# Nanobody design against a Flavobacteriia sorting domain protein

The target is a secretion system C-terminal sorting domain-containing protein from unclassified Flavobacteriia.

Target sequence: MYPNPTKNNLFIETALNSDINISIVNMLGKEVVNAKVTNNTVNVSNLTSGIYIVKITEEGKTSTKKLIIE

Starting nanobody, numbered sequentially along the chain: QVQLVESGGGLVQAGGSLRLSCAASGRTSSIYAMGWFRQAPGKERESVAAITLRYGTTHYADSVKGRFTISRDNSKNTVYLQMNSLKPEDTAVYYCAAIDLDYDDPSNLFRYWGQGTQVTVSS

Predicted structure:
Amino acid sequence: MYPNPTKNNLFIETALNSDINISIVNMLGKEVVNAKVTNNTVNVSNLTSGIYIVKITEEGKTSTKKLIIE
Amino acid sequence: QVQLVESGGGLVQAGGSLRLSCAASGRTSSIYAMGWFRQAPGKERESVAAITLRYGTTHYADSVKGRFTISRDNSKNTVYLQMNSLKPEDTAVYYCAAIDLDYDDPSNLFRYWGQGTQVTVSS
Repeated sequence: MYPNPTKNNLFIETALNSDINISIVNMLGKEVVNAKVTNNTVNVSNLTSGIYIVKITEEGKTSTKKLIIE
Repeated sequence: QVQLVESGGGLVQAGGSLRLSCAASGRTSSIYAMGWFRQAPGKERESVAAITLRYGTTHYADSVKGRFTISRDNSKNTVYLQMNSLKPEDTAVYYCAAIDLDYDDPSNLFRYWGQGTQVTVSS
């Protein structure tokens, strides 16, 4: 998952043909993104600057990462 | 290594106002943001508001938007919660919390928590 920090786009590296879902939660615990990942890219340009929790689910397995948006 | 101390709680009539303060002390240089949470008896703790310390970016729970304002004074390492138009539903223990960038827990952003201050809103 890169770049971090980011301004506009978040890139998710994955195996080919994997179904990937992304959930992004703000500092208050509100989910602000819930989407299927297409073309390994998620647009985050509409998110307010701050720190977020990103949950990436690939083939039923979830990883959690911190993301800083500038 | 960071201590958070809340003050300003108390008893107020519905429609009234209170201002909460939270002073941070200790090794505060890695603190990215501070916020307020609340817990009413028999309920789960819920987020209220948060502010980033460098740029002052604010976030509010929907239930308090337009009534509560979070602010910070970086020279005092203090954040404030101005609570206006208080309702009985706002009755809770209010907790200050802080996000530490050096804290490596991918599922929890807020590392430090205060002891809480009681806010009681009578009808």

Every structure and outcome here comes from computational prediction, not from an assay.

## CDR3 and CDR2 around the target's Met27

Trial 1 puts tryptophan in place of the binder's Leu109 and methionine in place of Phe110. Leu109 rests against the target's Ile51, Ile53 and Lys66, while Phe110 grazes its Met27. The pair probably leaves the binder binding far less tightly. No reliable complex emerges. Tryptophan may be too bulky here, though methionine could share the blame.

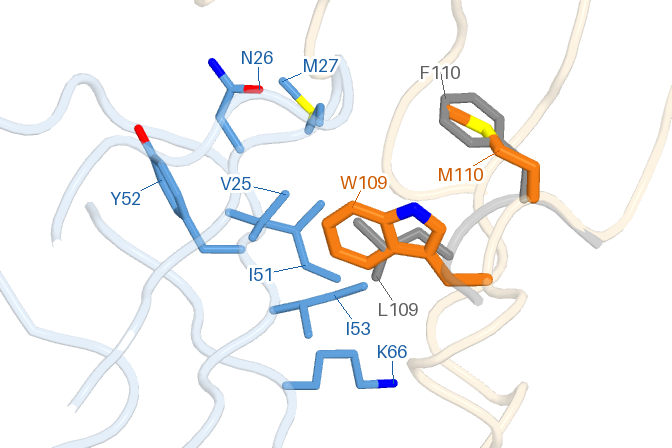
Substitutions to Trp109 and Met110 near the target's Met27, Ile51 and Ile53, with old side chains gray, new ones orange and target residues blue. Only one of the repeated predictions is pictured each time, with dashes for its possible hydrogen bonds; a bond that most other predictions lack is treated as absent in the text.

Trial 2 puts valine in place of Thr52, a CDR2 residue lying against the target's Met27. Introduce it and the prediction is improved binding. Valine keeps that contact and has nearly the same shape, but trades a hydroxyl for a methyl, which plausibly suits a nonpolar neighbor. Val52 enters the working design.

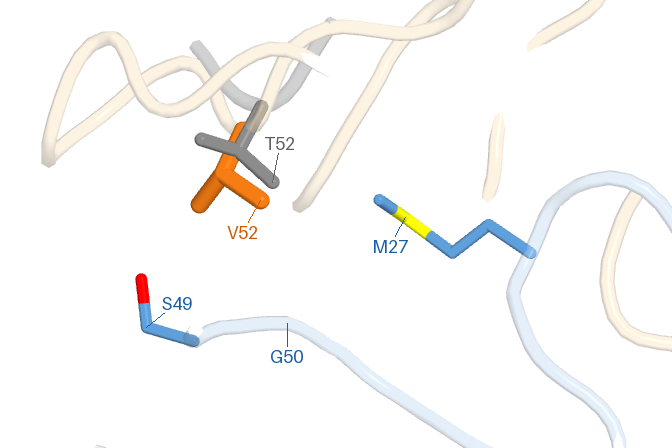
Valine in place of Thr52, beside the target's Met27, Ser49 and Gly50.

Trial 3 puts threonine back in place of Val52, leucine in place of Asp102 and threonine in place of Ser107. Val52 meets the target's Met27, Asp102 has no lasting partner, and Ser107 brushes its Ile53 and Thr64. So edited, the binder is expected to bind less strongly. Thr52 only skims Met27 and Gly50, Leu102 finds no partner, and Thr107 brushes Ile53 alone. The binder's Asp105 also loses a backbone hydrogen bond to the target's Lys66. Given trial 2, the restored hydroxyl likely explains part of the decline.

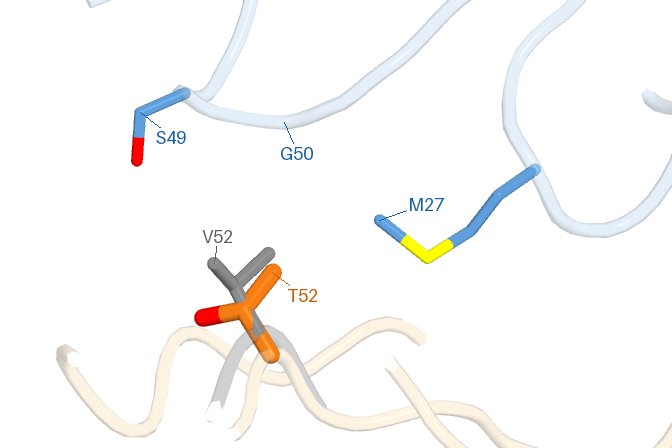
Threonine in place of Val52, beside the target's Met27, Ser49 and Gly50.

Trial 4 puts valine in place of Ile99, which touches the target's Met27 and Ile51, and leucine in place of Phe110, at the edge of Met27. The prediction classes this mutant as strongly affinity-reducing. Its placement on the target is uncertain. Both side chains shrink, which may leave gaps in the nonpolar contact or loosen CDR3.

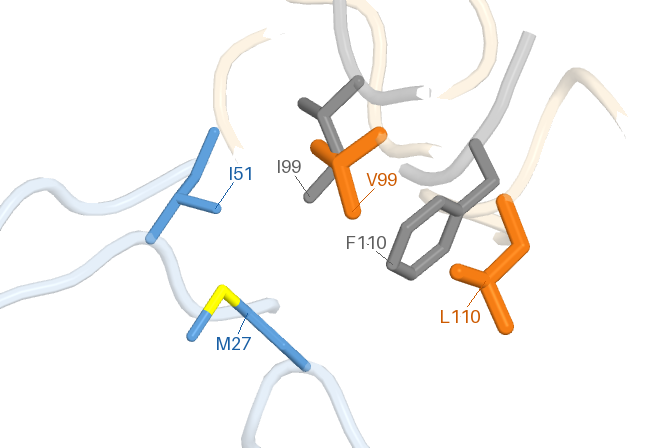
Substitutions to Val99 and Leu110, with the target's Met27 and Ile51.

Trial 5 puts leucine in place of Ala50, proline in place of Val52 and asparagine in place of Ser107. Ala50 lightly touches the target's Met27 and Leu28, Val52 lies against Met27, and Ser107 brushes Ile53 and Thr64. The modelled result is a large regression from the working design. No dependable pose remains to explain it, but leucine could crowd the site and proline could distort CDR2.

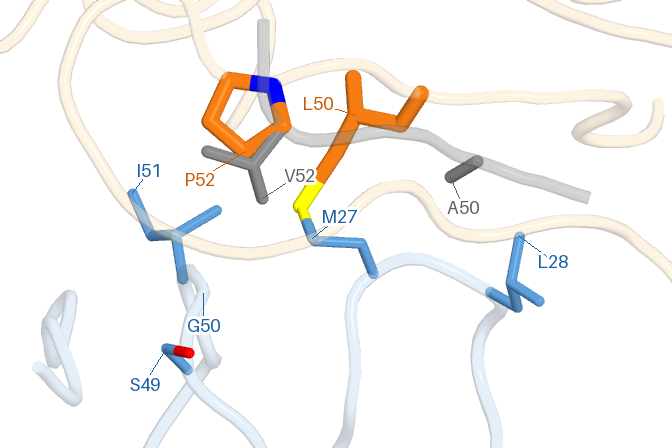
Substitutions to Leu50 and Pro52, near the target's Met27, Leu28 and Ile51.

## CDR3 over the target's Ile51 and Ile53

Trial 6 puts glutamate in place of Leu109, which in the working design touches the target's Met27, Ile51, Ile53 and Lys66. This probably leaves binding far weaker. Glu109 makes no stable contact, and the binder's Asn108 meets the isoleucines instead. Its His59, Ile99 and Pro106 lose hold of the target's Thr48, Ile51 and Thr64, respectively. This lone substitution suggests that the nonpolar patch rejects a charge, even with Lys66 nearby.

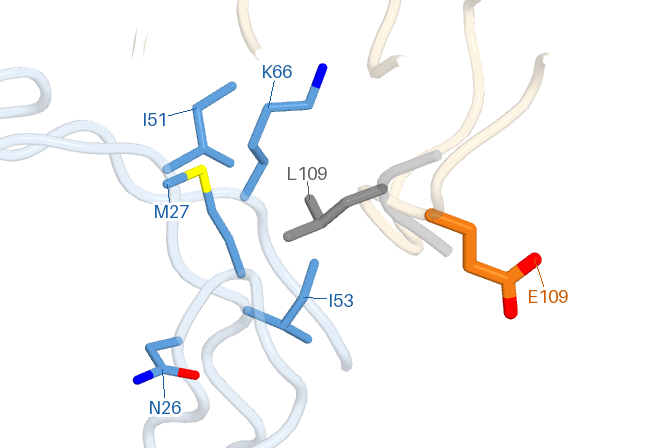
Glutamate in place of Leu109, with the target's Met27, Ile51, Ile53 and Lys66.

Trial 7 puts glutamate in place of Ile99, serine in place of Pro106 and glutamine in place of Leu109. Ile99 and Leu109 share the target's Met27 and Ile51, and Pro106 leans on its Thr64. With these comes a steep predicted decline in binding. The complex cannot be modelled with confidence. Polar groups on a nonpolar surface are a likely cause, since burying them costs hydrogen bonds to water.

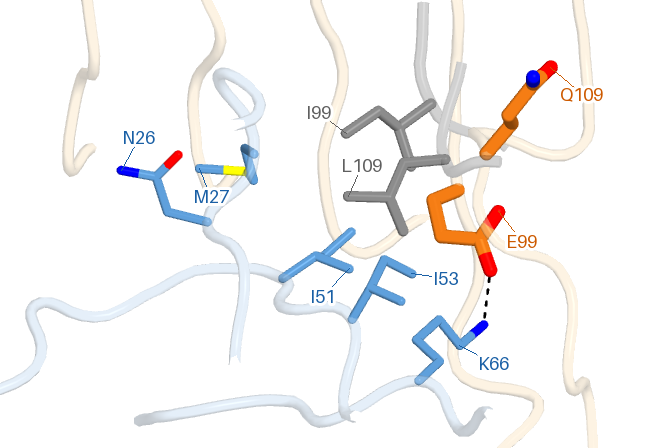
Substitutions to Glu99 and Gln109, near the target's Met27, Ile51 and Ile53.

## CDR2 beside the target's Ser49 and Glu70

Trial 8 puts arginine in place of Tyr55, which just reaches the target's Glu70, and serine in place of Thr57, which hydrogen-bonds to its Ser49. Edited this way, the binder should bind more strongly, by prediction. Arg55 settles against Glu70, and Ser57 nestles against Ser49 and bonds to its backbone, although the binder's Pro106 leaves Thr64. Opposite charges may help, as may the smaller serine, but their shares cannot be separated. Both are carried forward.

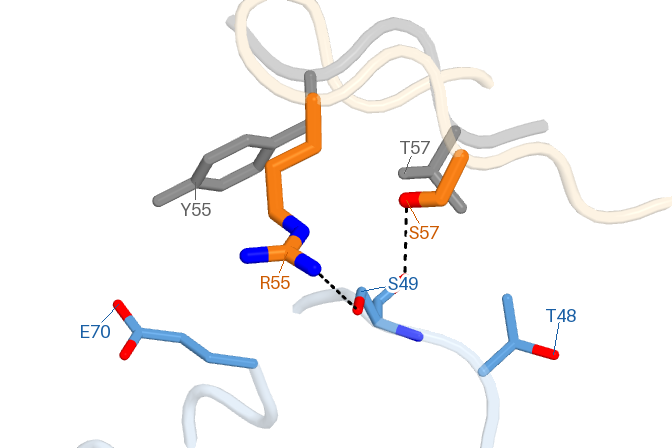
Substitutions to Arg55 and Ser57, with the target's Thr48, Ser49 and Glu70.

## CDR1 and CDR3 around the target's Ile51

Trial 9 puts isoleucine in place of Tyr32, tryptophan in place of Leu101 and isoleucine in place of Leu109. Tyr32 covers the target's Gly50 and Ile51, Leu101 skims Ile51 and Ile68, and Leu109 spans Met27, Ile51, Ile53 and Lys66. The computed verdict is strongly affinity-reducing. No trustworthy pose results. All the new residues are hydrophobic, so shape seems to matter as well as greasiness.

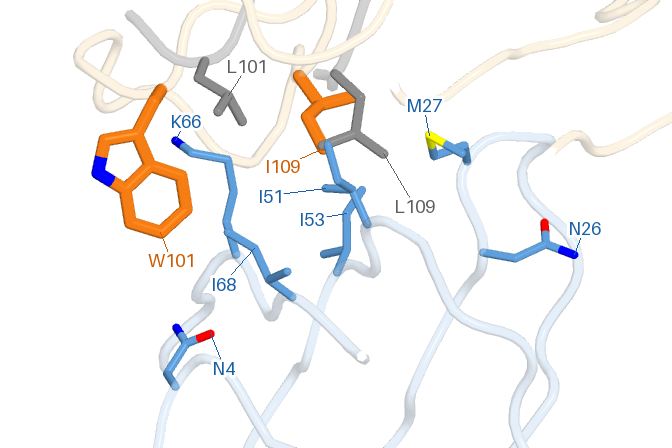
Substitutions to Trp101 and Ile109, near the target's Ile51, Ile53 and Ile68.

Trial 10 puts phenylalanine in place of Tyr32, over the target's Gly50 and Ile51, and tyrosine in place of Ser107, near its Ile53 and Thr64. Predicted binding falls far behind the working design. Phe32 keeps the same partners and Tyr107 only grazes Thr64. The binder's Asp104 gains a salt bridge to Lys66, but Arg55 leaves Glu70, Ser57 loses its bond to Ser49, and Ile99 leaves Ile51. Either the lost hydroxyl or the added bulk may shift the whole binder.

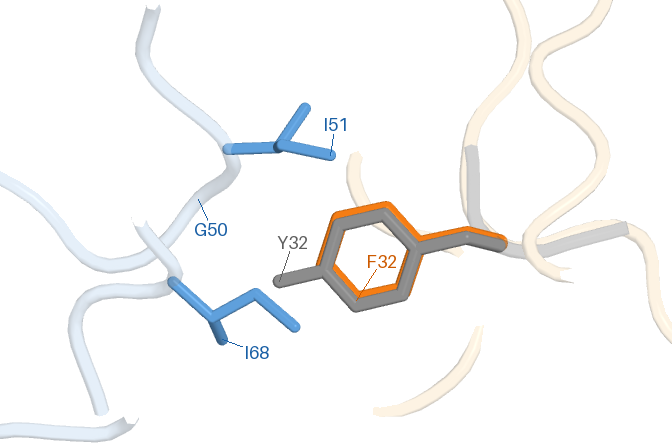
Phenylalanine in place of Tyr32, with the target's Gly50, Ile51 and Ile68.

## CDR2 against the target's Leu28 loop

Trial 11 puts leucine in place of His59 and valine in place of Ser107. His59 touches the target's Met27, Leu28 and Thr48 and hydrogen-bonds to the Ser49 backbone, while Ser107 brushes Ile53 and Thr64. The binder probably binds about as tightly as before. Leu59 gives up the bond but adds Asn26, and Val107 skims Ile53. The binder's Lys65 moves away from the like-charged target Lys30, and Asn108 loses its backbone bond to Lys66. Gains and losses may cancel, and the working design stays unchanged.

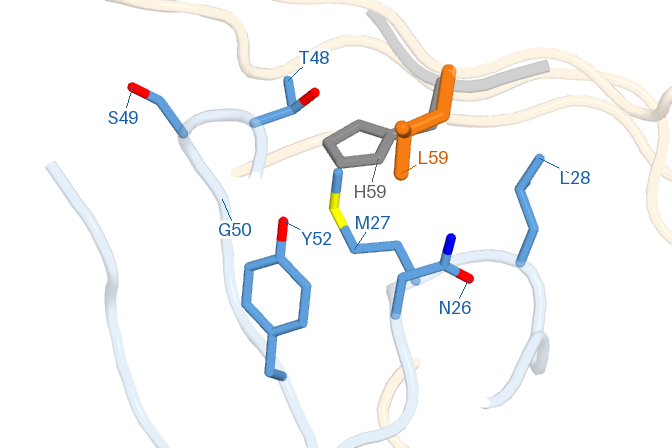
Leucine in place of His59, with the target's Asn26, Met27, Leu28 and Thr48.

Trial 12 puts tryptophan in place of both His59, between the target's Leu28 and Ser49, and Asp105, whose backbone bonds to its Lys66. Introduce these and predicted binding drops sharply. Trp59 spreads over Met27, Leu28, Thr48, Ser49 and Gly50 without the hydrogen bond. Trp105 hardly reaches Lys66, and the backbone bonds from binder positions 105 and 108 both vanish. Broader contact apparently cannot make up for a disturbed CDR3.

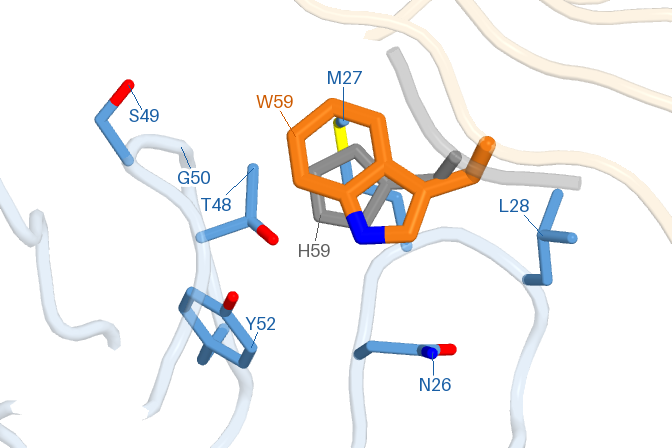
Tryptophan in place of His59, with the target's Met27, Leu28, Thr48, Ser49 and Gly50.

Trial 13 puts valine in place of Thr58, isoleucine in place of His59 and tyrosine in place of Phe110. Thr58 grazes the target's Thr48, His59 bridges Met27, Leu28, Thr48 and Ser49, and Phe110 skims Met27. With these substitutions, the binder is predicted to bind more strongly. Val58 still grazes Thr48, Ile59 lies against Asn26 and Leu28, and Tyr110 hydrogen-bonds to the Met27 backbone. The binder's Pro106 regains Thr64, while the target's Lys30 loses both a salt bridge with Asp62 and an unfavorable neighbor in Lys65. The tyrosine's bond is a plausible contributor, though untested alone. All three join the working design.

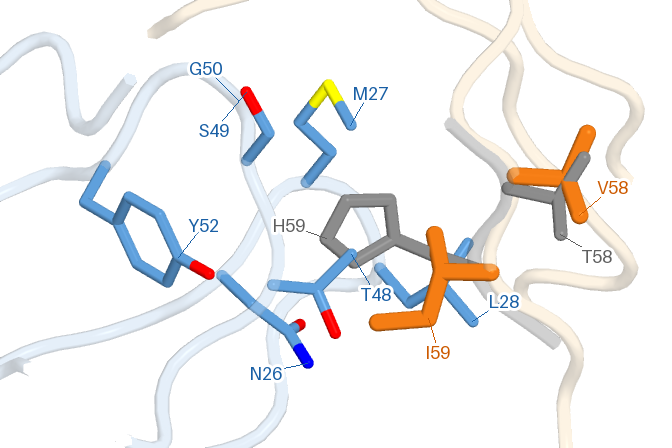
Substitutions to Val58 and Ile59, near the target's Asn26, Leu28 and Thr48.

## CDR3 along the target's Lys66 strand

Trial 14 puts threonine in place of Ser57, which bonds to the target's Ser49 backbone, and glutamate in place of Leu109, amid its Met27, Ile51, Ile53 and Lys66. In the model, this mutant is strongly affinity-reducing. Thr57 still bonds to Ser49. Glu109 holds only Ile53, touching it and bonding to its backbone, and the binder's Asp105 and Asn108 lose their bonds to Lys66. Trial 6 points to glutamate as the likelier cause.

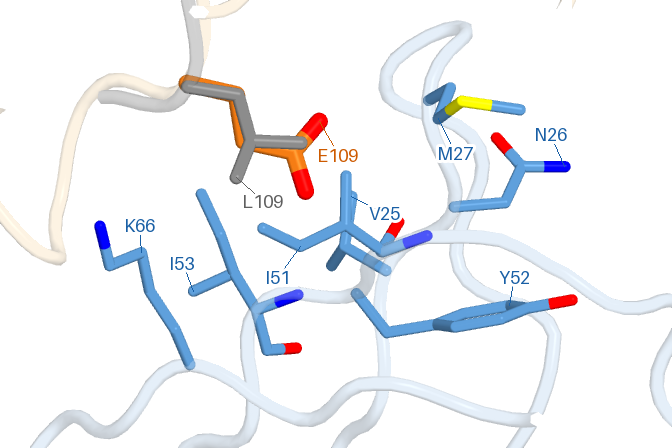
Glutamate in place of Leu109, with the target's Met27, Ile51, Ile53 and Lys66.

Trial 15 puts isoleucine in place of Leu101, serine in place of Pro106 and aspartate in place of Asn108. Leu101 skims the target's Ile51 and Ile68, Pro106 leans on Thr64, and Asn108 makes a backbone bond to Lys66. The prediction is a regression from the working design. Ile101 rests on Ile68 and the other two keep their partners, so the contacts do not explain it. Losing proline's rigidity is one possibility.

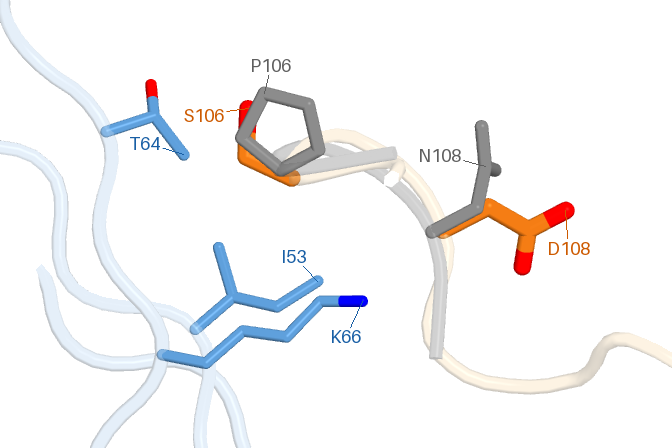
Substitutions to Ser106 and Asp108, with the target's Ile53, Thr64 and Lys66.

Trial 16 puts asparagine in place of Tyr32, over the target's Gly50 and Ile51, and phenylalanine in place of Leu109, between its Met27 and Lys66. Binding is probably far weaker. Asn32 merely grazes Ile51, while Phe109 reaches the target's Asn26, Met27, Ile51, Tyr52 and Ile53. The binder's Val52 and Ser57 gain contacts, but Ile99 leaves Ile51, and Asp105 and Asn108 release Lys66. Removing one ring and adding another may tilt the binder off that strand.

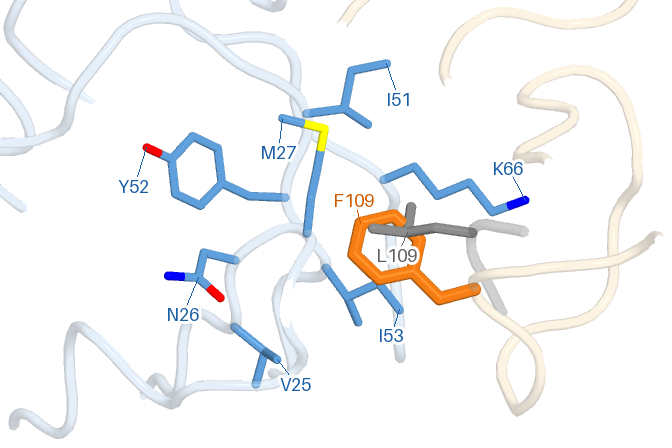
Phenylalanine in place of Leu109, with the target's Met27, Ile51, Tyr52, Ile53 and Lys66.

## The interface as a whole

The best design is that of trial 13, carrying Val52, Arg55, Ser57, Val58, Ile59 and Tyr110. Its interface is confidently modelled, and its predicted binding is far better than the starting nanobody's.

Final sequence: QVQLVESGGGLVQAGGSLRLSCAASGRTSSIYAMGWFRQAPGKERESVAAIVLRRGSVIYADSVKGRFTISRDNSKNTVYLQMNSLKPEDTAVYYCAAIDLDYDDPSNLYRYWGQGTQVTVSS

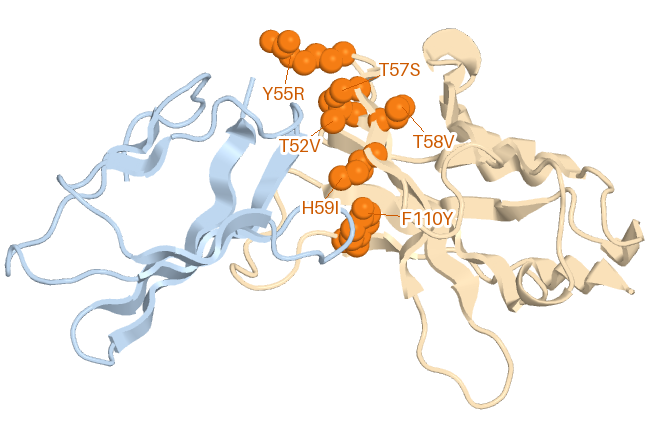
The final complex, with the target pale blue, the binder pale orange and side chains that differ from the start as orange spheres.

The predictions favor closely fitted nonpolar side chains over the target's Met27, Ile51 and Ile53. The binder's Leu109 and Ile99 supply these, with Ala50 and Val52 beside Met27 and Tyr32 over Gly50 and Ile51. Valine at 52 is the only gain isolated by a single substitution. Every variant altering 32, 99 or 109 fares far worse, though only glutamate at 109 is tested alone.

Around that core, the models favor hydrogen bonds involving the main chain: binder Ser47 to target Leu28, Ser57 to Ser49, Tyr110 to Met27, and the backbones of Tyr103, Asp105 and Asn108 to Lys66, with Pro106 on Thr64. Position 59 accepts a medium aliphatic residue against Leu28. Arg55 arrives with a gain, but its contact with Glu70 is not a firm feature of the final model.

The predictions argue against charge on the nonpolar patch and, less certainly, against oversized rings or changes that pull CDR3 off Lys66. A side chain that touches more of the target is not favored when the established contacts give way around it.